# Changing a nanobody against ABRACL, trial by trial

The target was the Costars family protein ABRACL.

Target sequence: MVLVSHPSRSSNVLRSAAPATERKRSASEKMNVEHEITLLVDEIRRLGSKNADGKTSVKFGVLFNDDKCANLFEALVGTLKAAKRKKIITFNGELLLQGVHDNVDVILLQE

Starting nanobody, numbered sequentially along the chain: DVQLQASGGGSVQAGGSLRLSCVASQNISSLDFIGWYRQVPGSQRERVALIVGDRIIYAGSVEGRFTISRDNAKNSIYLQMNNLKPEDSAVYYCRAYKGGSYWGQGTQVTVSS

This is the structural model for those sequences.
Amino acid sequence: MVLVSHPSRSSNVLRSAAPATERKRSASEKMNVEHEITLLVDEIRRLGSKNADGKTSVKFGVLFNDDKCANLFEALVGTLKAAKRKKIITFNGELLLQGVHDNVDVILLQE
Amino acid sequence: DVQLQASGGGSVQAGGSLRLSCVASQNISSLDFIGWYRQVPGSQRERVALIVGDRIIYAGSVEGRFTISRDNAKNSIYLQMNNLKPEDSAVYYCRAYKGGSYWGQGTQVTVSS
Repeated sequence: MVLVSHPSRSSNVLRSAAPATERKRSASEKMNVEHEITLLVDEIRRLGSKNADGKTSVKFGVLFNDDKCANLFEALVGTLKAAKRKKIITFNGELLLQGVHDNVDVILLQE
Repeated sequence: DVQLQASGGGSVQAGGSLRLSCVASQNISSLDFIGWYRQVPGSQRERVALIVGDRIIYAGSVEGRFTISRDNAKNSIYLQMNNLKPEDSAVYYCRAYKGGSYWGQGTQVTVSS
């Protein structure tokens, strides 16, 4: 049996104020977007609280600055946008920039 | 403060199988997440398979071929790698996260055509 080493592509550990452009797909893979969204929903429930409408809501800055989220998600903003397109979450606007949009509410649309 | 010991790497022809093991020094059910990453020379580590609470997730390129599992009694996780391809060749690392990131030593996987 023979072993060989391979490095991985750049991680997005320090998420920028501008959204990370979708990184080049690594030679080996992209994470399944639906799996990423299930993780995101769990973290929104962990970090959020019920709003006046009874829906779970969390500030973007809270998600972005959470140490577990920073270590779990490679492209948090990309996952948030994908979840919004699938109507699993909602948030106002098209952009989520660190330091600028920290107070934007991310709202879970399903139980 | 979580120590991780990875093993089970080796060489195999394409289409073959390997099983990686990682033993943790703490109860793995208390971790926020634990799983496997891999690294190809010249690139950064990439996520392969994770256990996050009760959820299991895989990289798209390995889904259906790799299976992560855990044995809480042995404080261990495993990666069963089936139908291996040359592009799976990498150093595989186990990682645990609990208030900080902890990495095991890498174990080399080589897949030849």

All structures and effects on binding described here were computed, not measured.

## Trial 1

With I57→V and Y58→N, predicted affinity stayed about level, and the starting nanobody remained the working design. Although the pose shifted, valine in CDR2 lay against the target's H35 and L39 as isoleucine had. Asparagine, like tyrosine, only grazed the target's N32 and H35.

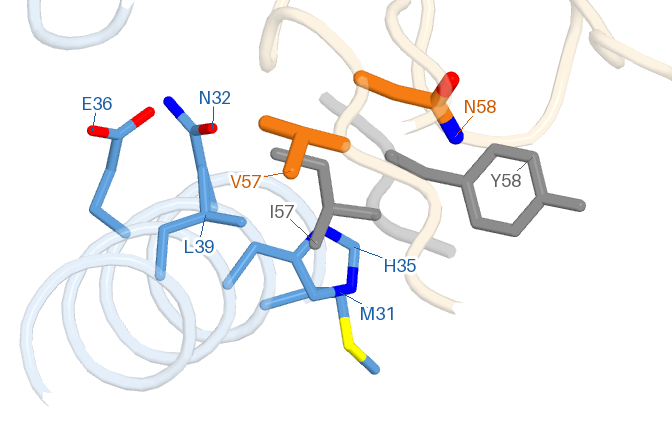
I57→V and Y58→N near target N32, H35 and L39, with old side chains gray, new ones orange and target residues blue. Only one of the repeated predictions is pictured each time, with dashes for its possible hydrogen bonds; the text goes by what most predictions agree on, which may be fewer bonds.

## Trial 2

V52→I with R55→L made a far poorer predicted binder, with no reliable pose. These CDR2 residues had shared the target's L39, with V52 also touching L72, and R55 touching T38 and forming a salt bridge with D42. Leucine cannot pair with an acid, but either change could have been responsible.

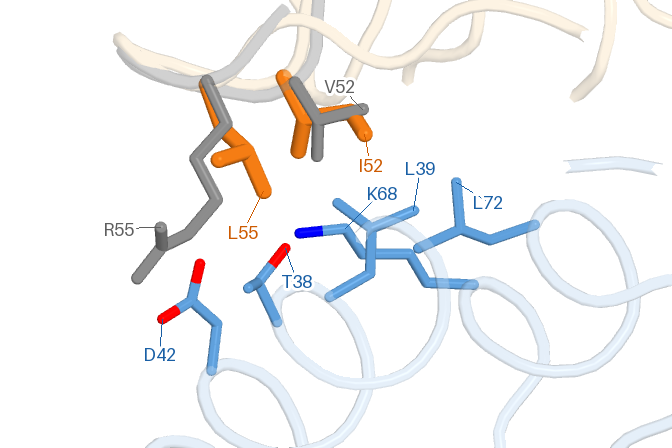
V52→I and R55→L on the earlier pose, with target T38, L39, D42 and L72.

## Trial 3

Predicted affinity fell sharply with F33→L. The CDR1 phenylalanine had rested against the target's N71 and L72, and the variant could not be placed with confidence. Leucine is also hydrophobic, so the ring's size or flat face probably mattered.

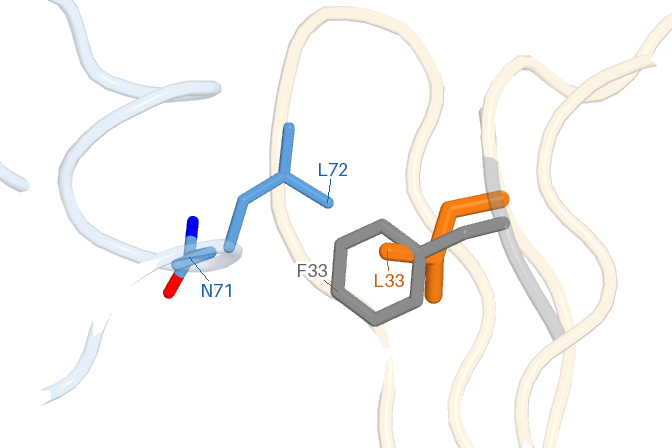
F33→L beside target N71 and L72.

## Trial 4

Combining F33→L with I56→Y was strongly disfavored by the calculation, and the pose was again uncertain. I56 in CDR2 had only brushed the target's H35. A tyrosine there did not offset the leucine, which had already been costly alone.

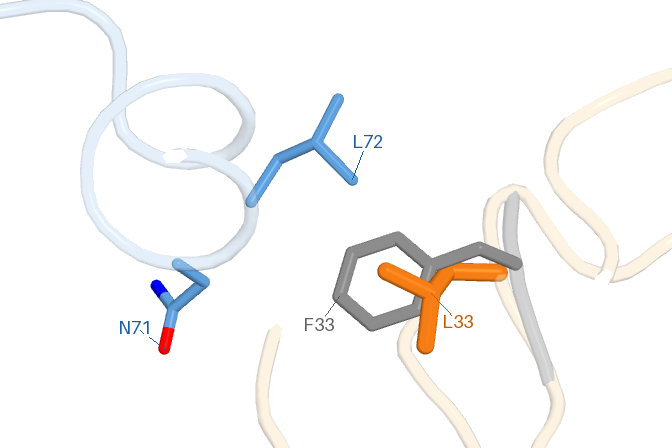
F33→L on the earlier pose, with target N71 and L72.

## Trial 5

I57→S increased predicted affinity, and the variant became the working design. Serine gave up isoleucine's contact with the target's L39, stayed against H35 and formed a hydrogen bond to E36. The pose shifted, letting the backbone of binder Y58 hydrogen-bond to target N32 and H35, though binder R55 now approached the target's like-charged R45. A hydroxyl is a good partner for a carboxylate, and the new bonds plausibly outweighed the lost hydrophobic contact.

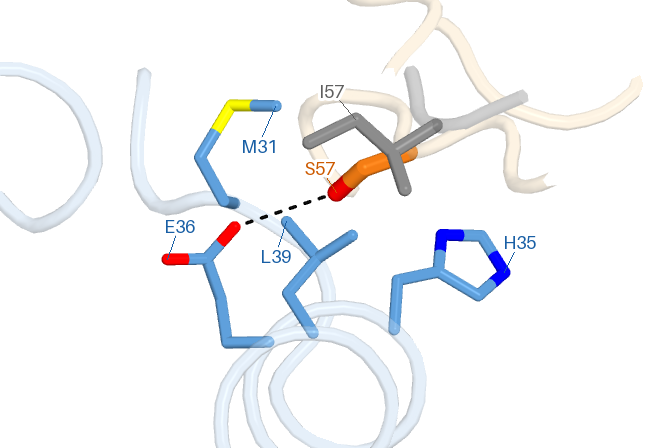
I57→S among target H35, E36 and L39.

## Trial 6

D32→Y and F33→H together lowered predicted affinity greatly, leaving no dependable pose. In CDR1, D32 had lain against the target's K68, and F33 against N71 and L72. The pair removed a negative charge beside a lysine and made the ring smaller and more polar; their effects could not be separated.

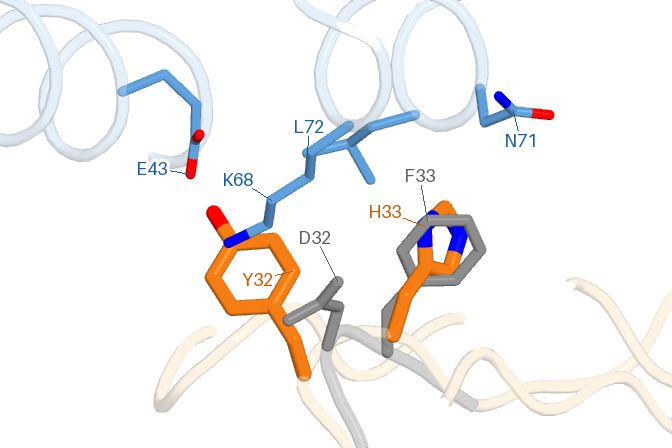
D32→Y and F33→H on the earlier pose, with target K68, N71 and L72.

## Trial 7

The R55→Y variant was a much poorer predicted binder, and its placement was uncertain. Arginine had run along the target's T38 and L39 and paired with D42. Neutral tyrosine would avoid repulsion from target R45, but the salt bridge was apparently worth more.

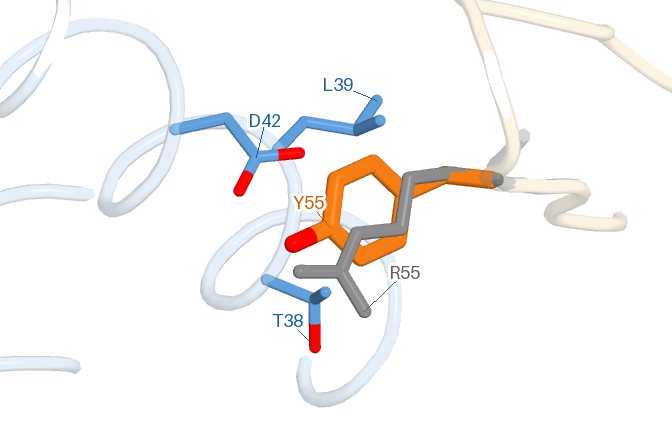
R55→Y on the earlier pose, with target T38, L39 and D42.

## Trial 8

With S57→T, predicted affinity decreased steeply. The nanobody took a different pose, where threonine just reached the target's L14 instead of serine's partners, H35 and E36. Threonine retains a hydroxyl, and branched side chains had been accommodated here before, so the contacts offered no clear explanation.

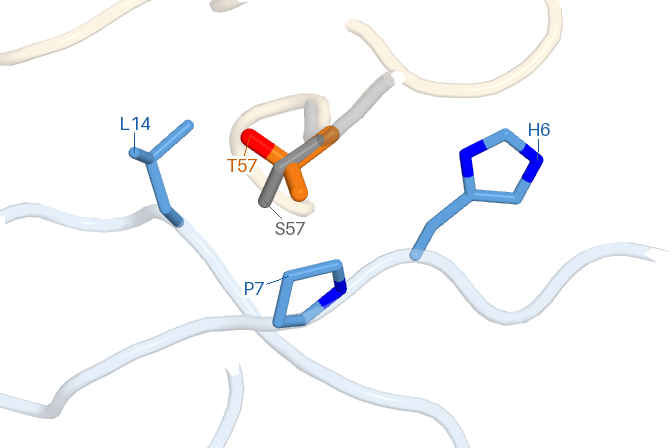
S57→T near target H6, P7 and L14, with the old binder overlaid on the new pose.

## Trial 9

S57→W left predicted affinity essentially unchanged, and the working design kept serine. In a shifted pose, tryptophan spread over the target's N32, H35, E36 and L39 and still hydrogen-bonded to E36, while binder R47 lost contact with target M31. Such different side chains performing alike suggested that bonding to E36 mattered more than size.

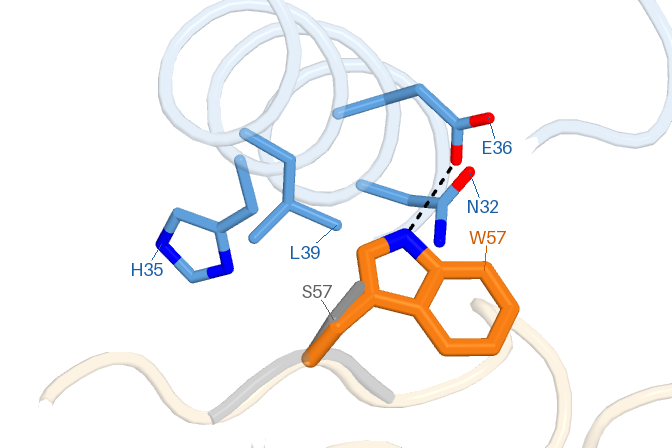
S57→W with target N32, H35, E36 and L39, the old binder overlaid on the new pose.

## Trial 10

The calculation heavily disfavored Y97→S and gave no trustworthy pose. This CDR3 tyrosine had leaned on the target's N71 and hydrogen-bonded to both N71 and the backbone of D67. Serine keeps a hydroxyl but probably lacked the reach and surface that the ring supplied.

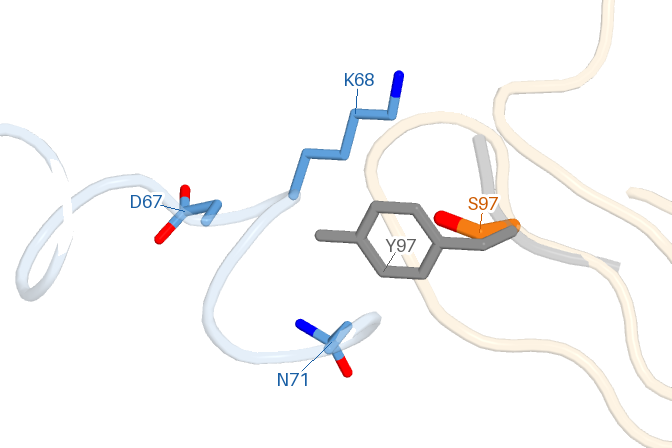
Y97→S on the earlier pose, with target D67, K68 and N71.

## Trial 11

L50→I with I56→S raised predicted affinity greatly, and both changes entered the working design. Neither CDR2 residue made much contact: I50 grazed the target's L39 as well as L72, and S56 brushed H35 as isoleucine had.

The clearer differences lay elsewhere in the shifted pose. Binder framework residue E46 moved away from the target's like-charged E29 and formed a salt bridge with K30. Against that, binder D32 approached the acidic target D67, and binder R95 lost a hydrogen bond to target N71. The benefit may have come from reseating the nanobody, but neither change could be credited alone.

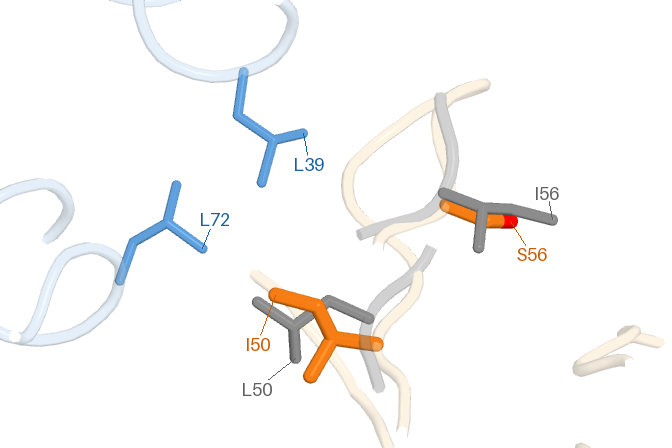
L50→I and I56→S with target L39 and L72.

## Trial 12

Predicted affinity dropped far below that of the working design with V52→I and S57→I, and no pose was convincing. Isoleucine at 57 could not keep serine's hydrogen bond to target E36. The larger residue at 52 may also have crowded target L39 and L72, though it was never tested alone.

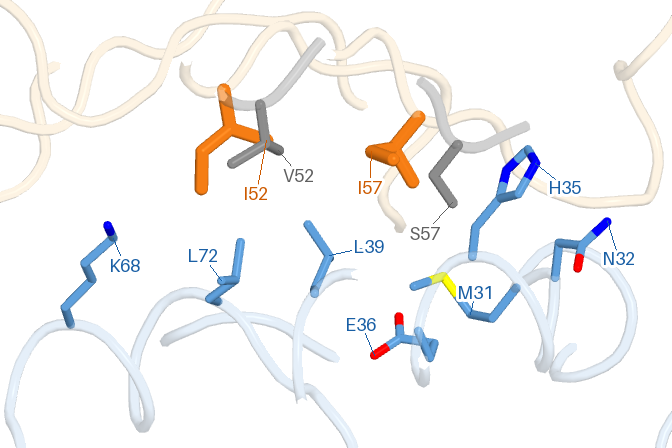
V52→I and S57→I with target H35, E36, L39 and L72.

## Trial 13

D32→G plus F33→V gave a far poorer predicted binder with an unresolved pose. Glycine removed a charge close to the target's D67, but also the side chain that met K68. Valine offered target N71 and L72 much less surface than phenylalanine, consistent with the earlier result for leucine.

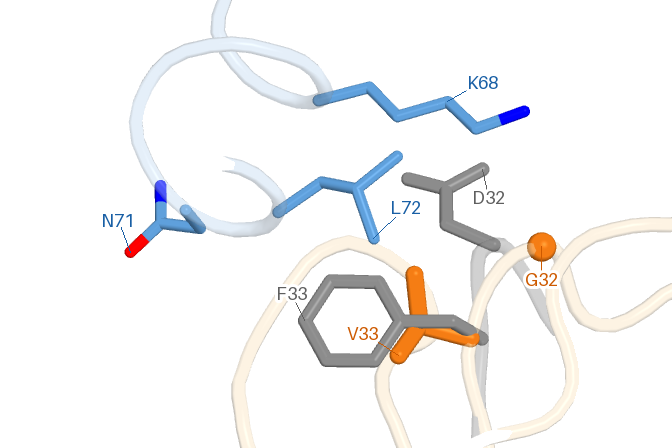
D32→G and F33→V on the earlier pose, with target K68, N71 and L72.

## Trial 14

Predicted affinity fell with S57→A. Alanine still touched the target's H35 but had no hydroxyl for E36, which paired with binder R47 instead as the pose shifted. Binder E46 also lost target K30 and returned toward E29. Removing only the hydroxyl supported a role for serine's hydrogen bond, perhaps partly in holding the pose.

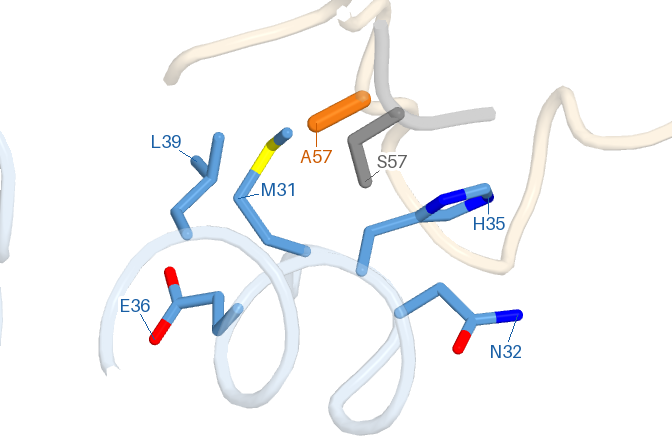
S57→A among target H35, E36 and L39.

## Trial 15

I50→V caused a large decrease in predicted affinity. The shorter side chain grazed the target's M31 and L39 rather than L39 and L72, and binder R47 exchanged its hydrogen bond to the backbone of target N71 for a salt bridge with E36. Such light contacts hardly explained the loss; position 50 may have helped set the pose.

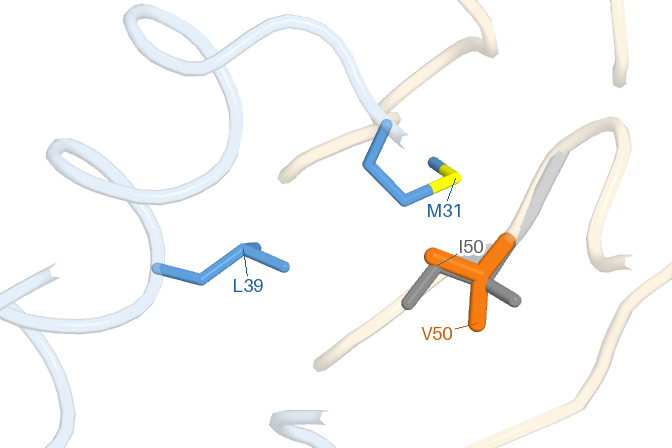
I50→V near target M31 and L39, with the old binder overlaid on the new pose.

## Trial 16

R55→Y, now made in the updated working design, was again strongly disfavored by the calculation. Tyrosine touched the target's T38 but lost L39 and the D42 salt bridge, and the shifted pose separated binder E46 from target K30. New contacts from binder R95 and Y97 to target N71 and K68, respectively, did not compensate.

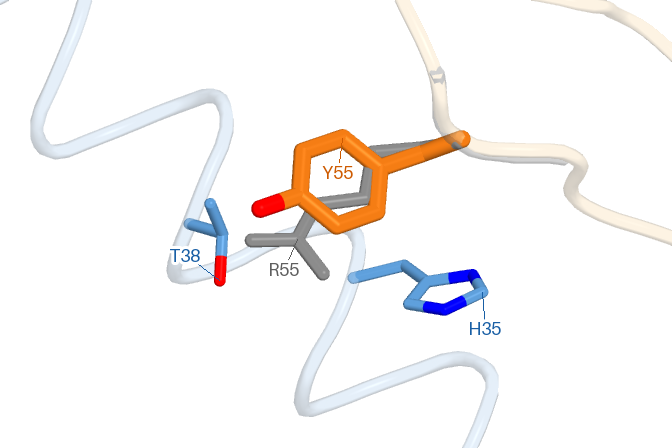
R55→Y near target H35 and T38, with the old binder overlaid on the new pose.

## Trial 17

With R55→V and S56→A, the nanobody was a much poorer predicted binder. Valine left the target's T38, L39 and D42 for R15 and A17, while alanine lay against L14 and made backbone hydrogen bonds to R15 and A17. Binder S57 and E46 lost target E36 and K30, respectively. The new contacts appeared to be a poor substitute, although neither change was isolated.

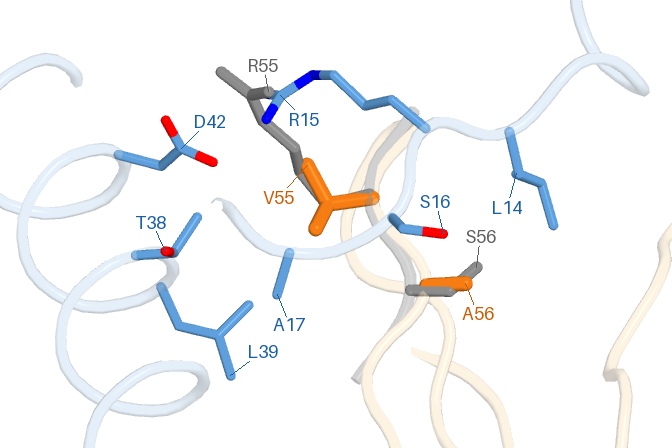
R55→V and S56→A with target L14, R15, A17 and D42, the old binder overlaid on the new pose.

## Trial 18

R55→K and S57→H reduced predicted affinity substantially. Lysine kept the salt bridge to the target's D42 but not the contacts with T38 and L39. Histidine covered those residues and hydrogen-bonded to target H35 instead of E36, while binder E46 lost target K30. Keeping the charge at 55 was therefore not enough in this pair.

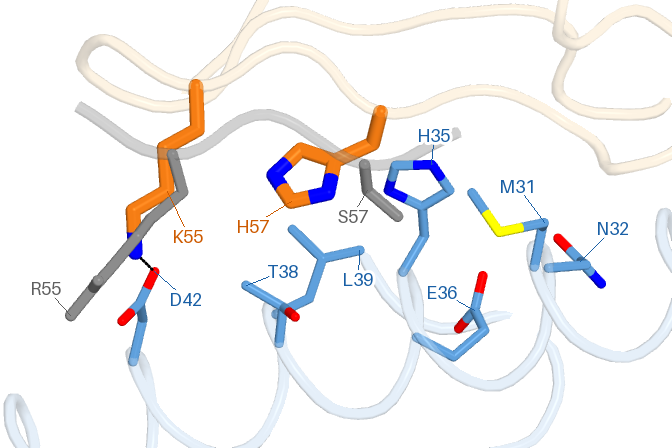
R55→K and S57→H with target H35, E36, T38, L39 and D42.

## What the predictions favor

The best design came from trial 11 and carried L50→I, I56→S and I57→S. It was a far better predicted binder than the start, with a confidently modelled interface.

Final sequence: DVQLQASGGGSVQAGGSLRLSCVASQNISSLDFIGWYRQVPGSQRERVAIIVGDRSSYAGSVEGRFTISRDNAKNSIYLQMNNLKPEDSAVYYCRAYKGGSYWGQGTQVTVSS

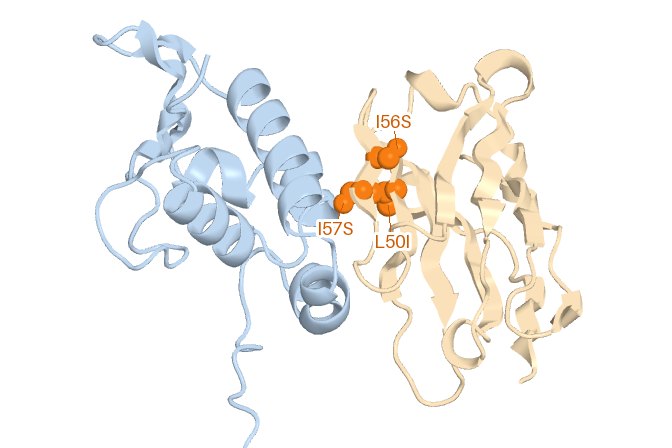
The final complex, with the target pale blue, the binder pale orange and side chains that differ from the start as orange spheres.

The predictions favor aromatic residues against the target's D67–L72 stretch: binder F33 on N71 and L72, and Y97 hydrogen-bonding to D67 and N71. At target T38, L39 and D42, they favor arginine at binder position 55, supplying both contact surface and charge. Position 57 is best served by a side chain that hydrogen-bonds to target E36, as serine and tryptophan did but threonine did not.

Nearby, the preferred design has binder V52 against target L39 and L72, and I50 with S56, a pair whose benefit may be indirect. The framework contributes in the model too, with binder E46 pairing with target K30, R47 bonding to the backbone of target N71 and L72, and E63 bonding to target N32 and H35.

The calculations argue against shrinking binder F33, Y97 or I50, replacing R55, or giving up the hydrogen bond from position 57. Binder D32 and V52 were changed only alongside other residues, so their individual requirements remain uncertain.